# A Two-Helix Minibinder on a MarR Family Regulator

Let's begin with the surface the binder covers. It is mostly helical, with some loop, and it mixes charged side chains with histidines and small nonpolar residues. It belongs to our target, a MarR family winged helix-turn-helix transcriptional regulator from Actinomadura, and the sequence shown may be one domain of that protein.

Here is the target: MPSRTTREPIEFPKPERPAERTEEQELAEVGRAFVAIWCQAQEHVAGHLPPSQLRALQVVADKPGISVRELARELDAMPSSVSRLCERLVVASLLERAPADIDRRQVTLRPTAEGTQVLNDITLQRRADLKTILARMSAEQRSQLLQGLAAFAAHTGTR

And here is the starting binder, 84 residues long: PEELIREIEAIARELEKLKNEIISLQKQLDAVTDSEEPDSPENVKLKERLKAQISKKSKQDFKLFRYMKKLEKQLEEEIAKLNN

Predicted starting complex, target first:
């Protein structure tokens, strides 16, 4: 929508400020609240682990036996950077390297029991945090939020 | 309930301290790994000590966190009984 449909007065007009924020600006601003709640659960459960390490752990848990090269593709990151992320997770006892296939020289990755438990703890904490927010909303507000997020999620797939 | 609250708060402080210790050890490990002679015999031994310390403290952190969550659930249940 153009910010103005009314003709300006005869006198010298002052510069106009933008009348409206774009939808992407509004989404970015209000979405920060959701992101903050989402990230607080991770900080609460495993605050010494950066988000990149937790994302790597989640991908490995979703695809046990993934190689470092495959993980790098999933994370859209350089293999050397991903190898360092994996080393940190191994040191923290959240990942383990599966037995190497000496003939193929592939190292594969699997979560440890502790790594799986950390991911579960984050999921449970996140659901509890969201439940608290939803309890403060009306039924109509909750329905509108869920419908909007479902629509958003449907359009974030591969393309 | 007041004793449980005090225990939970003490554990939360201990977790924050443990988090900071782990981060500090990770930075030390990075410094050795990025040094000019990361594979010298002295630095190999230092890296192994740092890795062992990080692993031990990480396990301690996760155990202590779960214990705190257990106490928080107990507190929630006790508060619910008082409100009946």
């Amino acid at each position: 929508m153009p910010s103005r449909t009314t003709r300006e007065p005869i006198e010298f007009p002052k510069p106009e400020r933008p009348a409206e924020r774009t939808e992407e600006q509004e989404l970015a601003e209000v979405g920060r609240a959701f992101v903050a709640i989402w990230c607080q659960a991770q900080e609460h459960v495993a605050g010494h682990l950066p988000p990149s390490q937790l994302r790597a752990l989640q991908v490995v848990a979703d695809k046990p036996g993934i190689s470092v090269r495959e993980l790098a593709r999933e994370l859209d990151a350089m293999p050397s950077s991903v190898s360092r992320l994996c080393e940190r997770l191994v040191v923290a006892s959240l990942l383990e390297r599966a037995p190497a296939d000496i003939d193929r020289r592939q190292v594969t990755l699997r979560p440890t029991a502790e790594g799986t438990q950390v991911l579960n703890d984050i999921t449970l904490q996140r659901r509890a945090d969201l439940k608290t927010i939803l309890a403060r909303m009306s039924a109509e507000q909750r329905s509108q939020l869920l419908q909007g997020l479902a629509a958003f999620a449907a359009h974030t797939g591969t393309r | 309930p007041e004793e449980l609250i005090r225990e939970i708060e003490a554990i939360a402080r201990e977790l924050e301290k443990l988090k900071n210790e782990i981060i500090s050890l990770q930075k030390q490990l990075d410094a050795v790994t990025d040094s000019e002679e990361p594979d010298s015999p002295e630095n190999v031994k230092l890296k192994e000590r740092l890795k062992a310390q990080i692993s031990k403290k990480s396990k301690q952190d996760f155990k202590l966190f779960r214990y705190m969550k257990k106490l928080e659930k107990q507190l929630e249940e006790e508060i619910a009984k008082l409100n009946n």

Every structure is computed, and every outcome reflects a model's rating of the interface rather than a measurement. A script picks the substitutions, and we compare each candidate with the baseline, the best design up to that point.

## The helices around target His44 and His48

Our first candidate combines Lys19Tyr and Gln26Glu on binder helix 1 with Ile54Met on helix 2, and the result is a large predicted loss. In the baseline, binder Lys19 forms a salt bridge with target Glu43 and lies against target Gly47 and His48. Binder Gln26 grazes target His48 and Arg88, while binder Ile54 rests on target Val91.

The candidate cannot be placed on the target with confidence, so we have no new contacts to read. Tyrosine cannot replace lysine's charge, which may matter, but any of the three substitutions could be responsible. We keep the starting design.

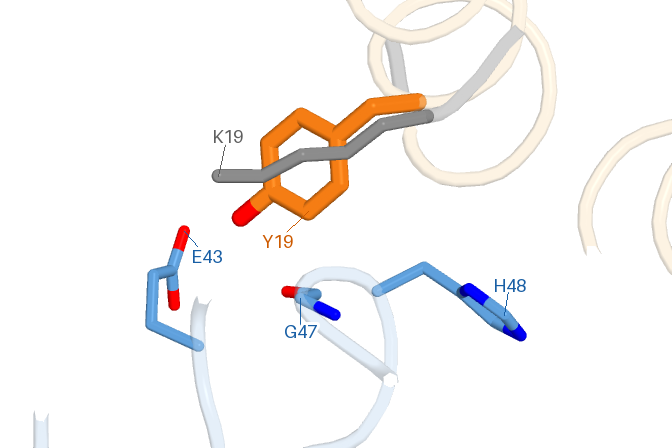
Binder Lys19Tyr is laid onto the baseline pose, with the old side chain in gray, the new one in orange, and target Glu43, Gly47 and His48 in blue. Only one of the repeated predictions is pictured each time, with dashes for its possible hydrogen bonds; some don't hold up in repeat predictions, and the text doesn't count them.

Lys69Glu, alone on helix 2, also brings a large predicted loss. The binder's lysine donates a hydrogen bond to target Gln125, whereas the glutamate version has no reliable pose. Glutamate cannot donate that bond, and its negative charge may be unwelcome near target Asp121. Lysine stays.

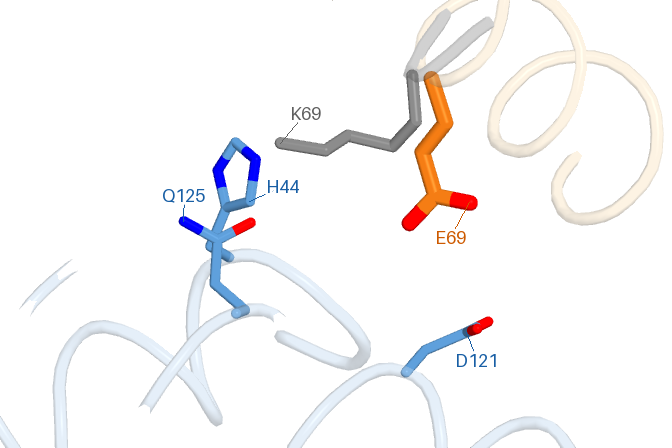
Binder Lys69Glu is overlaid on the baseline pose beside target His44, Asp121 and Gln125.

Now take Phe62Asn, on the same helix. The predicted loss is again large. Binder Phe62 nestles against target His48, Leu94 and Val118, and with asparagine the binder's placement becomes uncertain. A small polar amide is presumably a poor substitute for a broad ring on this largely nonpolar patch, so the baseline stands.

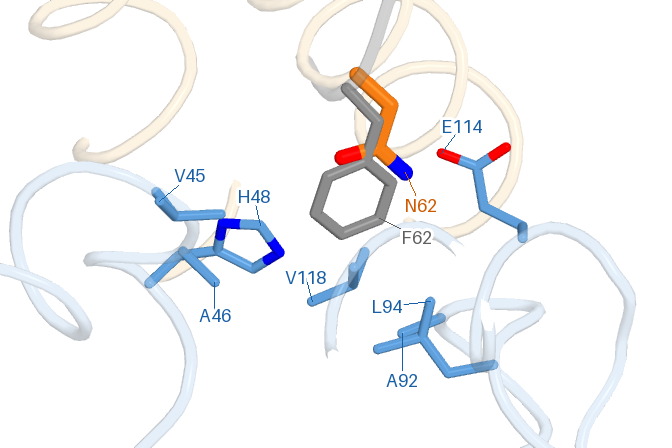
Binder Phe62Asn is superimposed on the baseline pose among target residues including His48, Leu94 and Val118.

## The target's arginine pair and its neighbours

On helix 1, Asp34Ala gives a predicted loss. Binder Asp34 makes a salt bridge with target Arg84, and the alanine candidate yields no trustworthy arrangement of the two chains. A methyl group cannot pair with arginine, so the missing charge is the likely cause. We retain the aspartate.

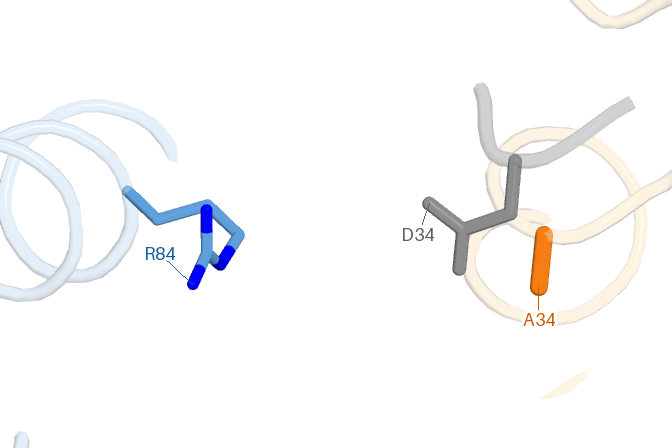
Binder Asp34Ala is shown with target Arg84.

Pairing Ile22Glu on helix 1 with Lys59Arg on helix 2 leads to a large predicted loss. In the baseline, binder Ile22 leans on target His48, and binder Lys59 on target Ser93. Afterwards, the pose is too uncertain to interpret. Putting a charge in place of a packed hydrocarbon looks harsher than exchanging two basic residues, but the effects are not separated. Neither substitution is kept.

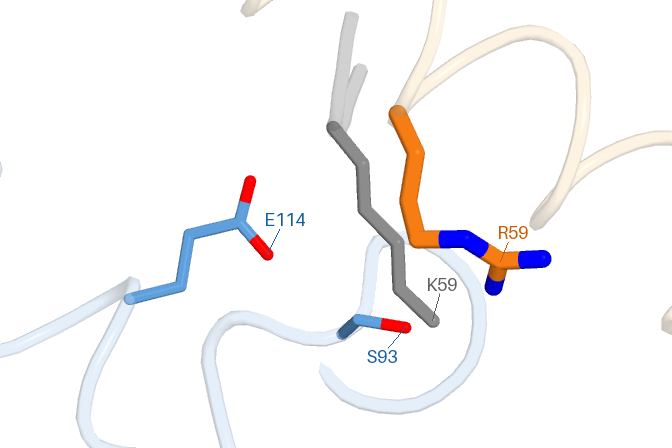
Binder Lys59Arg appears beside target Ser93 and Glu114.

Next comes Thr33Glu on helix 1, a predicted gain. The binder's threonine has no stable contact with the target, but glutamate forms salt bridges with both target Arg84 and Arg88. Its extra length and negative charge seem well suited to this basic patch.

There is some rearrangement: binder Asp30 gives up its bridge to target Arg84, and binder Ser55 and Lys59 lose their hydrogen bond and packing, respectively, with target Ser93. Even so, Glu33 enters the baseline.

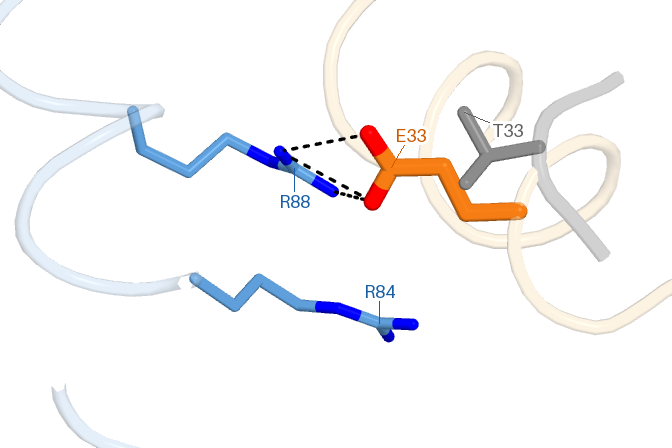
Binder Thr33Glu is drawn with target Arg84 and Arg88.

From there, Leu29Asp on helix 1 with Ser55Met and Ser58Leu on helix 2 produces a large predicted loss. Beforehand, binder Leu29 lies along target Arg88, binder Ser55 skims target Val91 and Ser93, and binder Ser58 sits against target Ala92. No dependable pose emerges for the candidate. Two bulkier side chains may crowd the space the serines occupy, or the leucine's packing may be missed. All three substitutions are dropped.

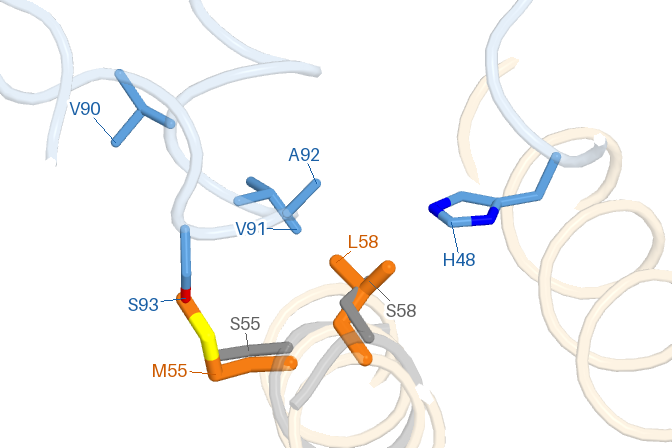
Binder Ser55Met and Ser58Leu are laid onto the baseline pose near target His48, Val90, Val91, Ala92 and Ser93.

Leu29Asp returns with Lys69Arg on helix 2, and this pair registers a predicted loss. Binder Asp29 replaces leucine's packing with a salt bridge to target Arg88. Binder Arg69 hydrogen-bonds to target Gln125, which the lysine only brushes in this baseline. Elsewhere, binder Asp30 regains its bridge to target Arg84, while binder Lys51 slips from a salt bridge with target Glu87 to simple packing.

Notice that new polar contacts need not add up to a better interface. The leucine's packing or the Lys51 bridge may be worth more, though we cannot assign the loss to either substitution. The baseline is unchanged.

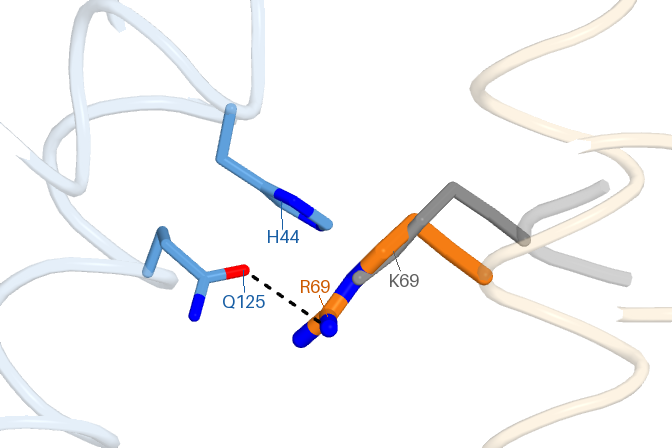
Binder Lys69Arg is shown near target His44 and Gln125.

## Binder helix 2, along target Val45 and Asp121

With Phe65Tyr, we see a predicted gain. The binder's phenylalanine contacts target His44, Val45 and Asp121, and tyrosine keeps the latter two. It preserves the aromatic ring and adds a hydroxyl that might suit the polar surroundings of that aspartate. No new hydrogen bond appears, however, so the contacts do not explain the gain. Tyr65 is carried forward.

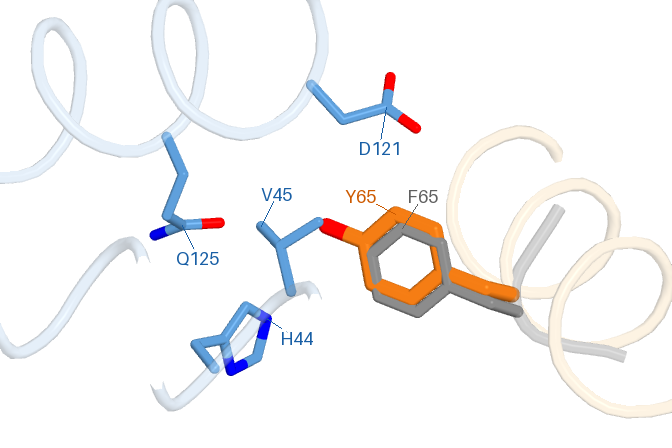
Binder Phe65Tyr is pictured with target His44, Val45, Asp121 and Gln125.

A candidate carrying Lys51Pro, Asp61Asn and Arg66Met, all on helix 2, shows a large predicted loss. Binder Pro51 still touches target Val91 but lacks lysine's salt bridge to target Glu87. Likewise, binder Met66 still touches target Gln117 but lacks arginine's bridge to target Asp121. Binder residue 61 remains at the fringe of target His48, and binder Tyr65 picks up a hydrogen bond to target Asp121.

The missing charge pairs are plausible causes, as is proline's tendency to disrupt a helix. We discard the whole set.

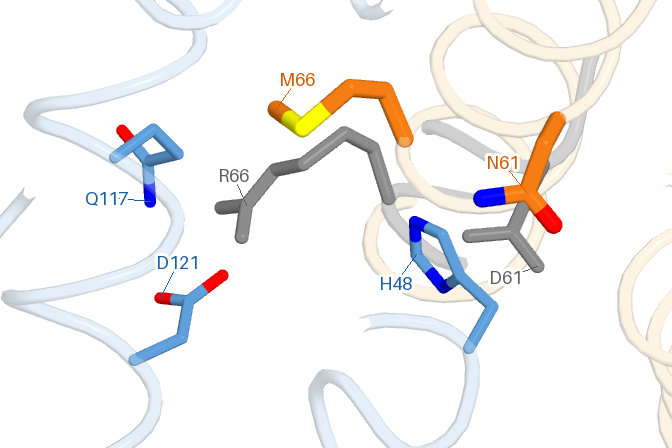
Binder Arg66Met and Asp61Asn appear with target His48, Gln117 and Asp121.

Asp61His and Met68Tyr, on the same helix, together yield a predicted gain. Each turns a glancing contact into real packing: binder His61 against target His48, and binder Tyr68 against target His44. Binder Phe62 also shifts, leaving target Gln117 for target Ala46, His48 and Leu94.

Flat rings probably offer the target's histidines more surface to lie against. We cannot divide the credit, and both substitutions join the baseline.

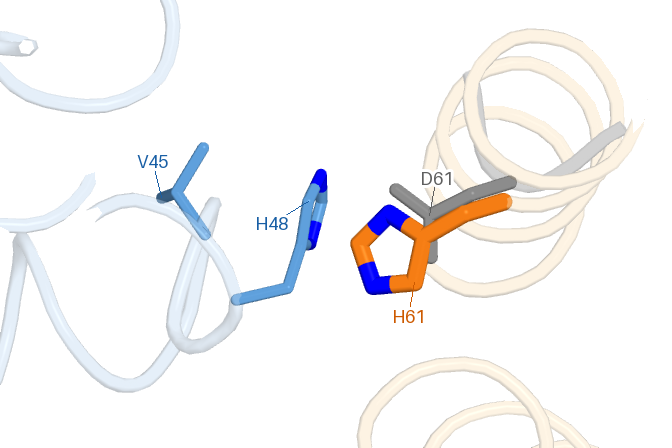
Binder Asp61His is drawn beside target Val45 and His48.

Ser58Thr leaves the prediction essentially unchanged. Either binder residue sits against target Ala92, so there appears to be room for threonine's extra methyl group, with no evident reward. The baseline keeps serine.

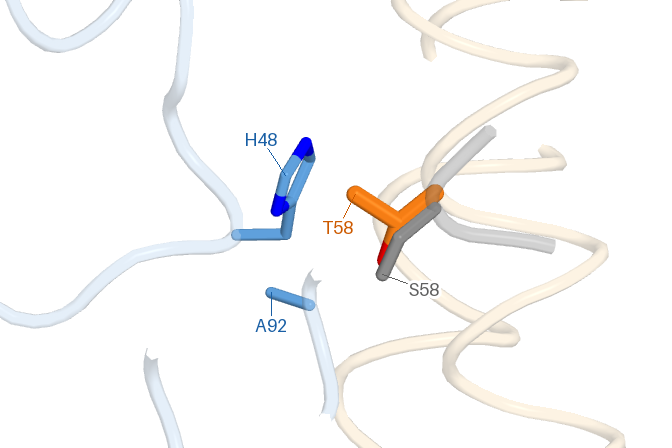
Binder Ser58Thr is shown with target His48 and Ala92.

Farther along helix 2, Glu77Asp comes out about level with the baseline. Neither side chain holds a contact with the target, and shortening this one while preserving its charge presumably leaves the interface alone. It is not adopted.

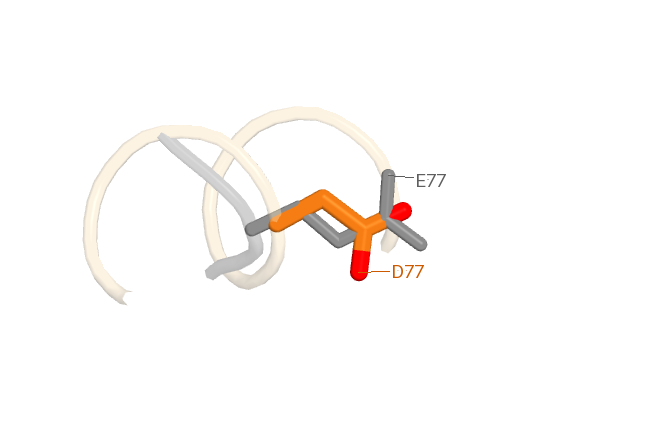
Binder Glu77Asp is shown with no target residue close enough to draw.

One turn back, Lys73Asn makes no appreciable predicted difference. This time a charge is removed, but neither residue steadily engages the target, which probably accounts for the indifference. We stay with lysine.

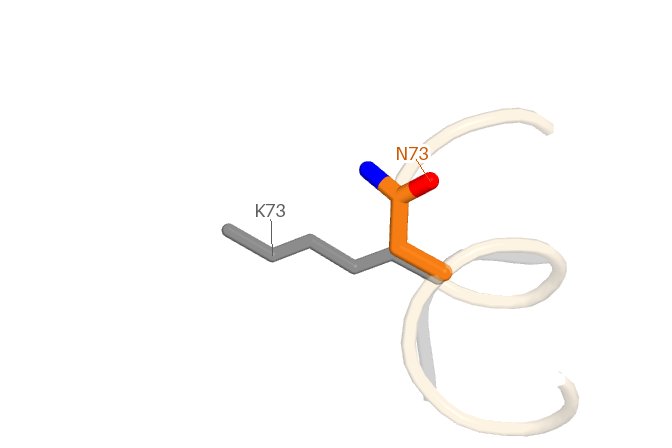
Binder Lys73Asn appears without target residues, as none is near enough.

## The patch at target Arg88, Val91 and Ala92

Now combine Arg6Lys on helix 1 with Ile54Phe and Ser58Thr on helix 2. The outcome is a predicted gain. Binder residue 6 has no lasting target contact in either form, and binder Thr58 meets target Ala92 as serine does. But where binder Ile54 reaches only target Val91, phenylalanine spreads across target Arg88, Val91 and Ala92. Binder Gln26 also gains hydrogen bonds to target Gln53 and Arg88, and binder Phe62 returns to target Gln117, releasing target Ala46, His48 and Leu94.

Since Ser58Thr is neutral alone, the broader ring is a reasonable explanation, although Ile54Phe is not tested by itself. All three substitutions pass into the baseline.

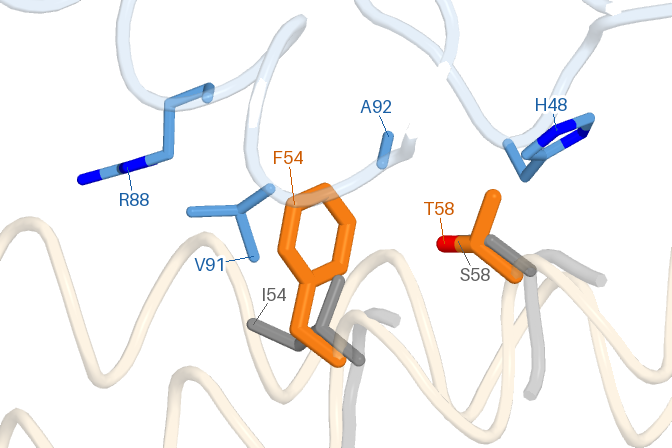
Binder Ile54Phe and Ser58Thr are pictured with target His48, Arg88, Val91 and Ala92.

At the same position, Phe54Tyr results in a predicted loss. The binder's ring still covers target Val91 and Ala92 but no longer lies on target Arg88. Meanwhile, binder Gln26 adds a hydrogen bond to the backbone of target His48 and a contact with target Pro50, and binder Phe62 trades target Gln117 for target His48.

Only a hydroxyl has been added. Perhaps it fits poorly here and nudges the ring away from the arginine. Phenylalanine remains.

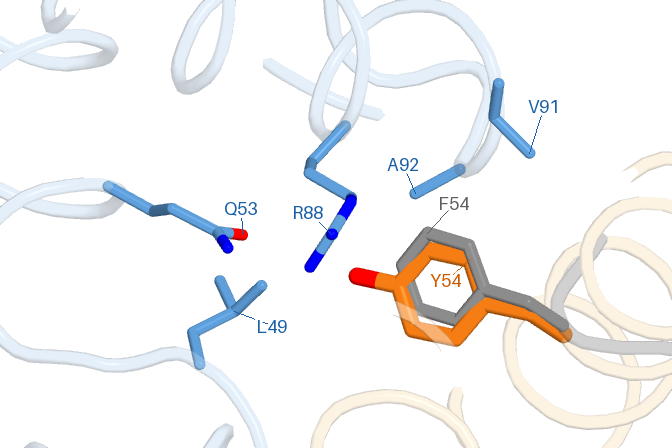
Binder Phe54Tyr is drawn among target Leu49, Gln53, Arg88, Val91 and Ala92.

Asp30Tyr on helix 1, together with Lys51Gln and Phe54Pro on helix 2, gives a large predicted loss. Binder Asp30 bridges target Arg84 and Arg88 in this baseline, whereas tyrosine merely rests against the latter. Binder Gln51 keeps the contact with target Val91 but forfeits the bridge to target Glu87, and binder Pro54 has no persistent target contact.

Binder Gln26 loses its hydrogen bonds too, and binder Leu29 comes off target Arg88. New contacts from binder Phe62 and Tyr65 evidently do not compensate. Lost charges, a missing ring and a proline within the helix could all contribute, and none of these substitutions is retained.

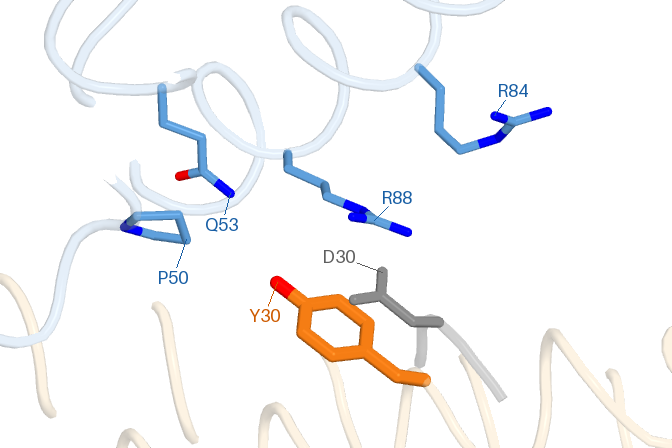
Binder Asp30Tyr is shown near target Pro50, Gln53, Arg84 and Arg88.

## The whole interface

The best design overall carries Arg6Lys, Thr33Glu, Ile54Phe, Ser58Thr, Asp61His, Phe65Tyr and Met68Tyr. It represents a large predicted gain over the start, and its interface is modelled with confidence.

Here is its sequence: PEELIKEIEAIARELEKLKNEIISLQKQLDAVEDSEEPDSPENVKLKERLKAQFSKKTKQHFKLYRYYKKLEKQLEEEIAKLNN

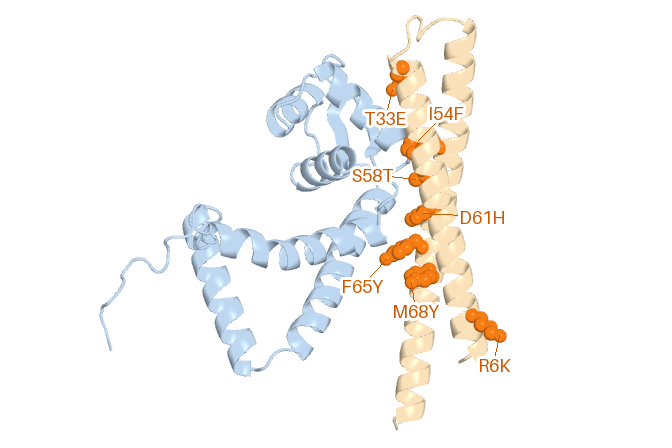
The final complex shows the target in pale blue and the binder in pale orange, with side chains that differ from the start as orange spheres.

So what does this target want from a binder? On helix 1, the predictions favor acidic side chains facing target Arg84 and Arg88. Single substitutions support binder Glu33 and Asp34, and binder Asp30 shares that network, with Gln26 and Leu29 adding hydrogen bonds and packing. Earlier on the helix, binder Lys19 pairs with target Glu43, and binder Ile22 and Ile23 cover target His48, though none is tested alone.

On helix 2, the predictions favor rings: phenylalanine at binder positions 54 and 62, tyrosine at 65, and the combination of His61 and Tyr68 against the target's histidines. The choice of ring is local, since the hydroxyl that helps at 65 hurts at 54. Serine and threonine both serve at binder position 58. Basic residues at binder positions 51 and 66 complement target Glu87 and Asp121, although the evidence there comes from combined substitutions.

The predictions argue against asparagine at binder position 62, glutamate at 69 and removal of the charge at 34. More tentatively, they discourage proline within helix 2, acids in place of binder Ile22 or Leu29, and added bulk at binder positions 55 and 58 together. What they favor overall is a pair of intact helices, one presenting acids to the target's arginines and the other laying rings across its histidines and nonpolar patches.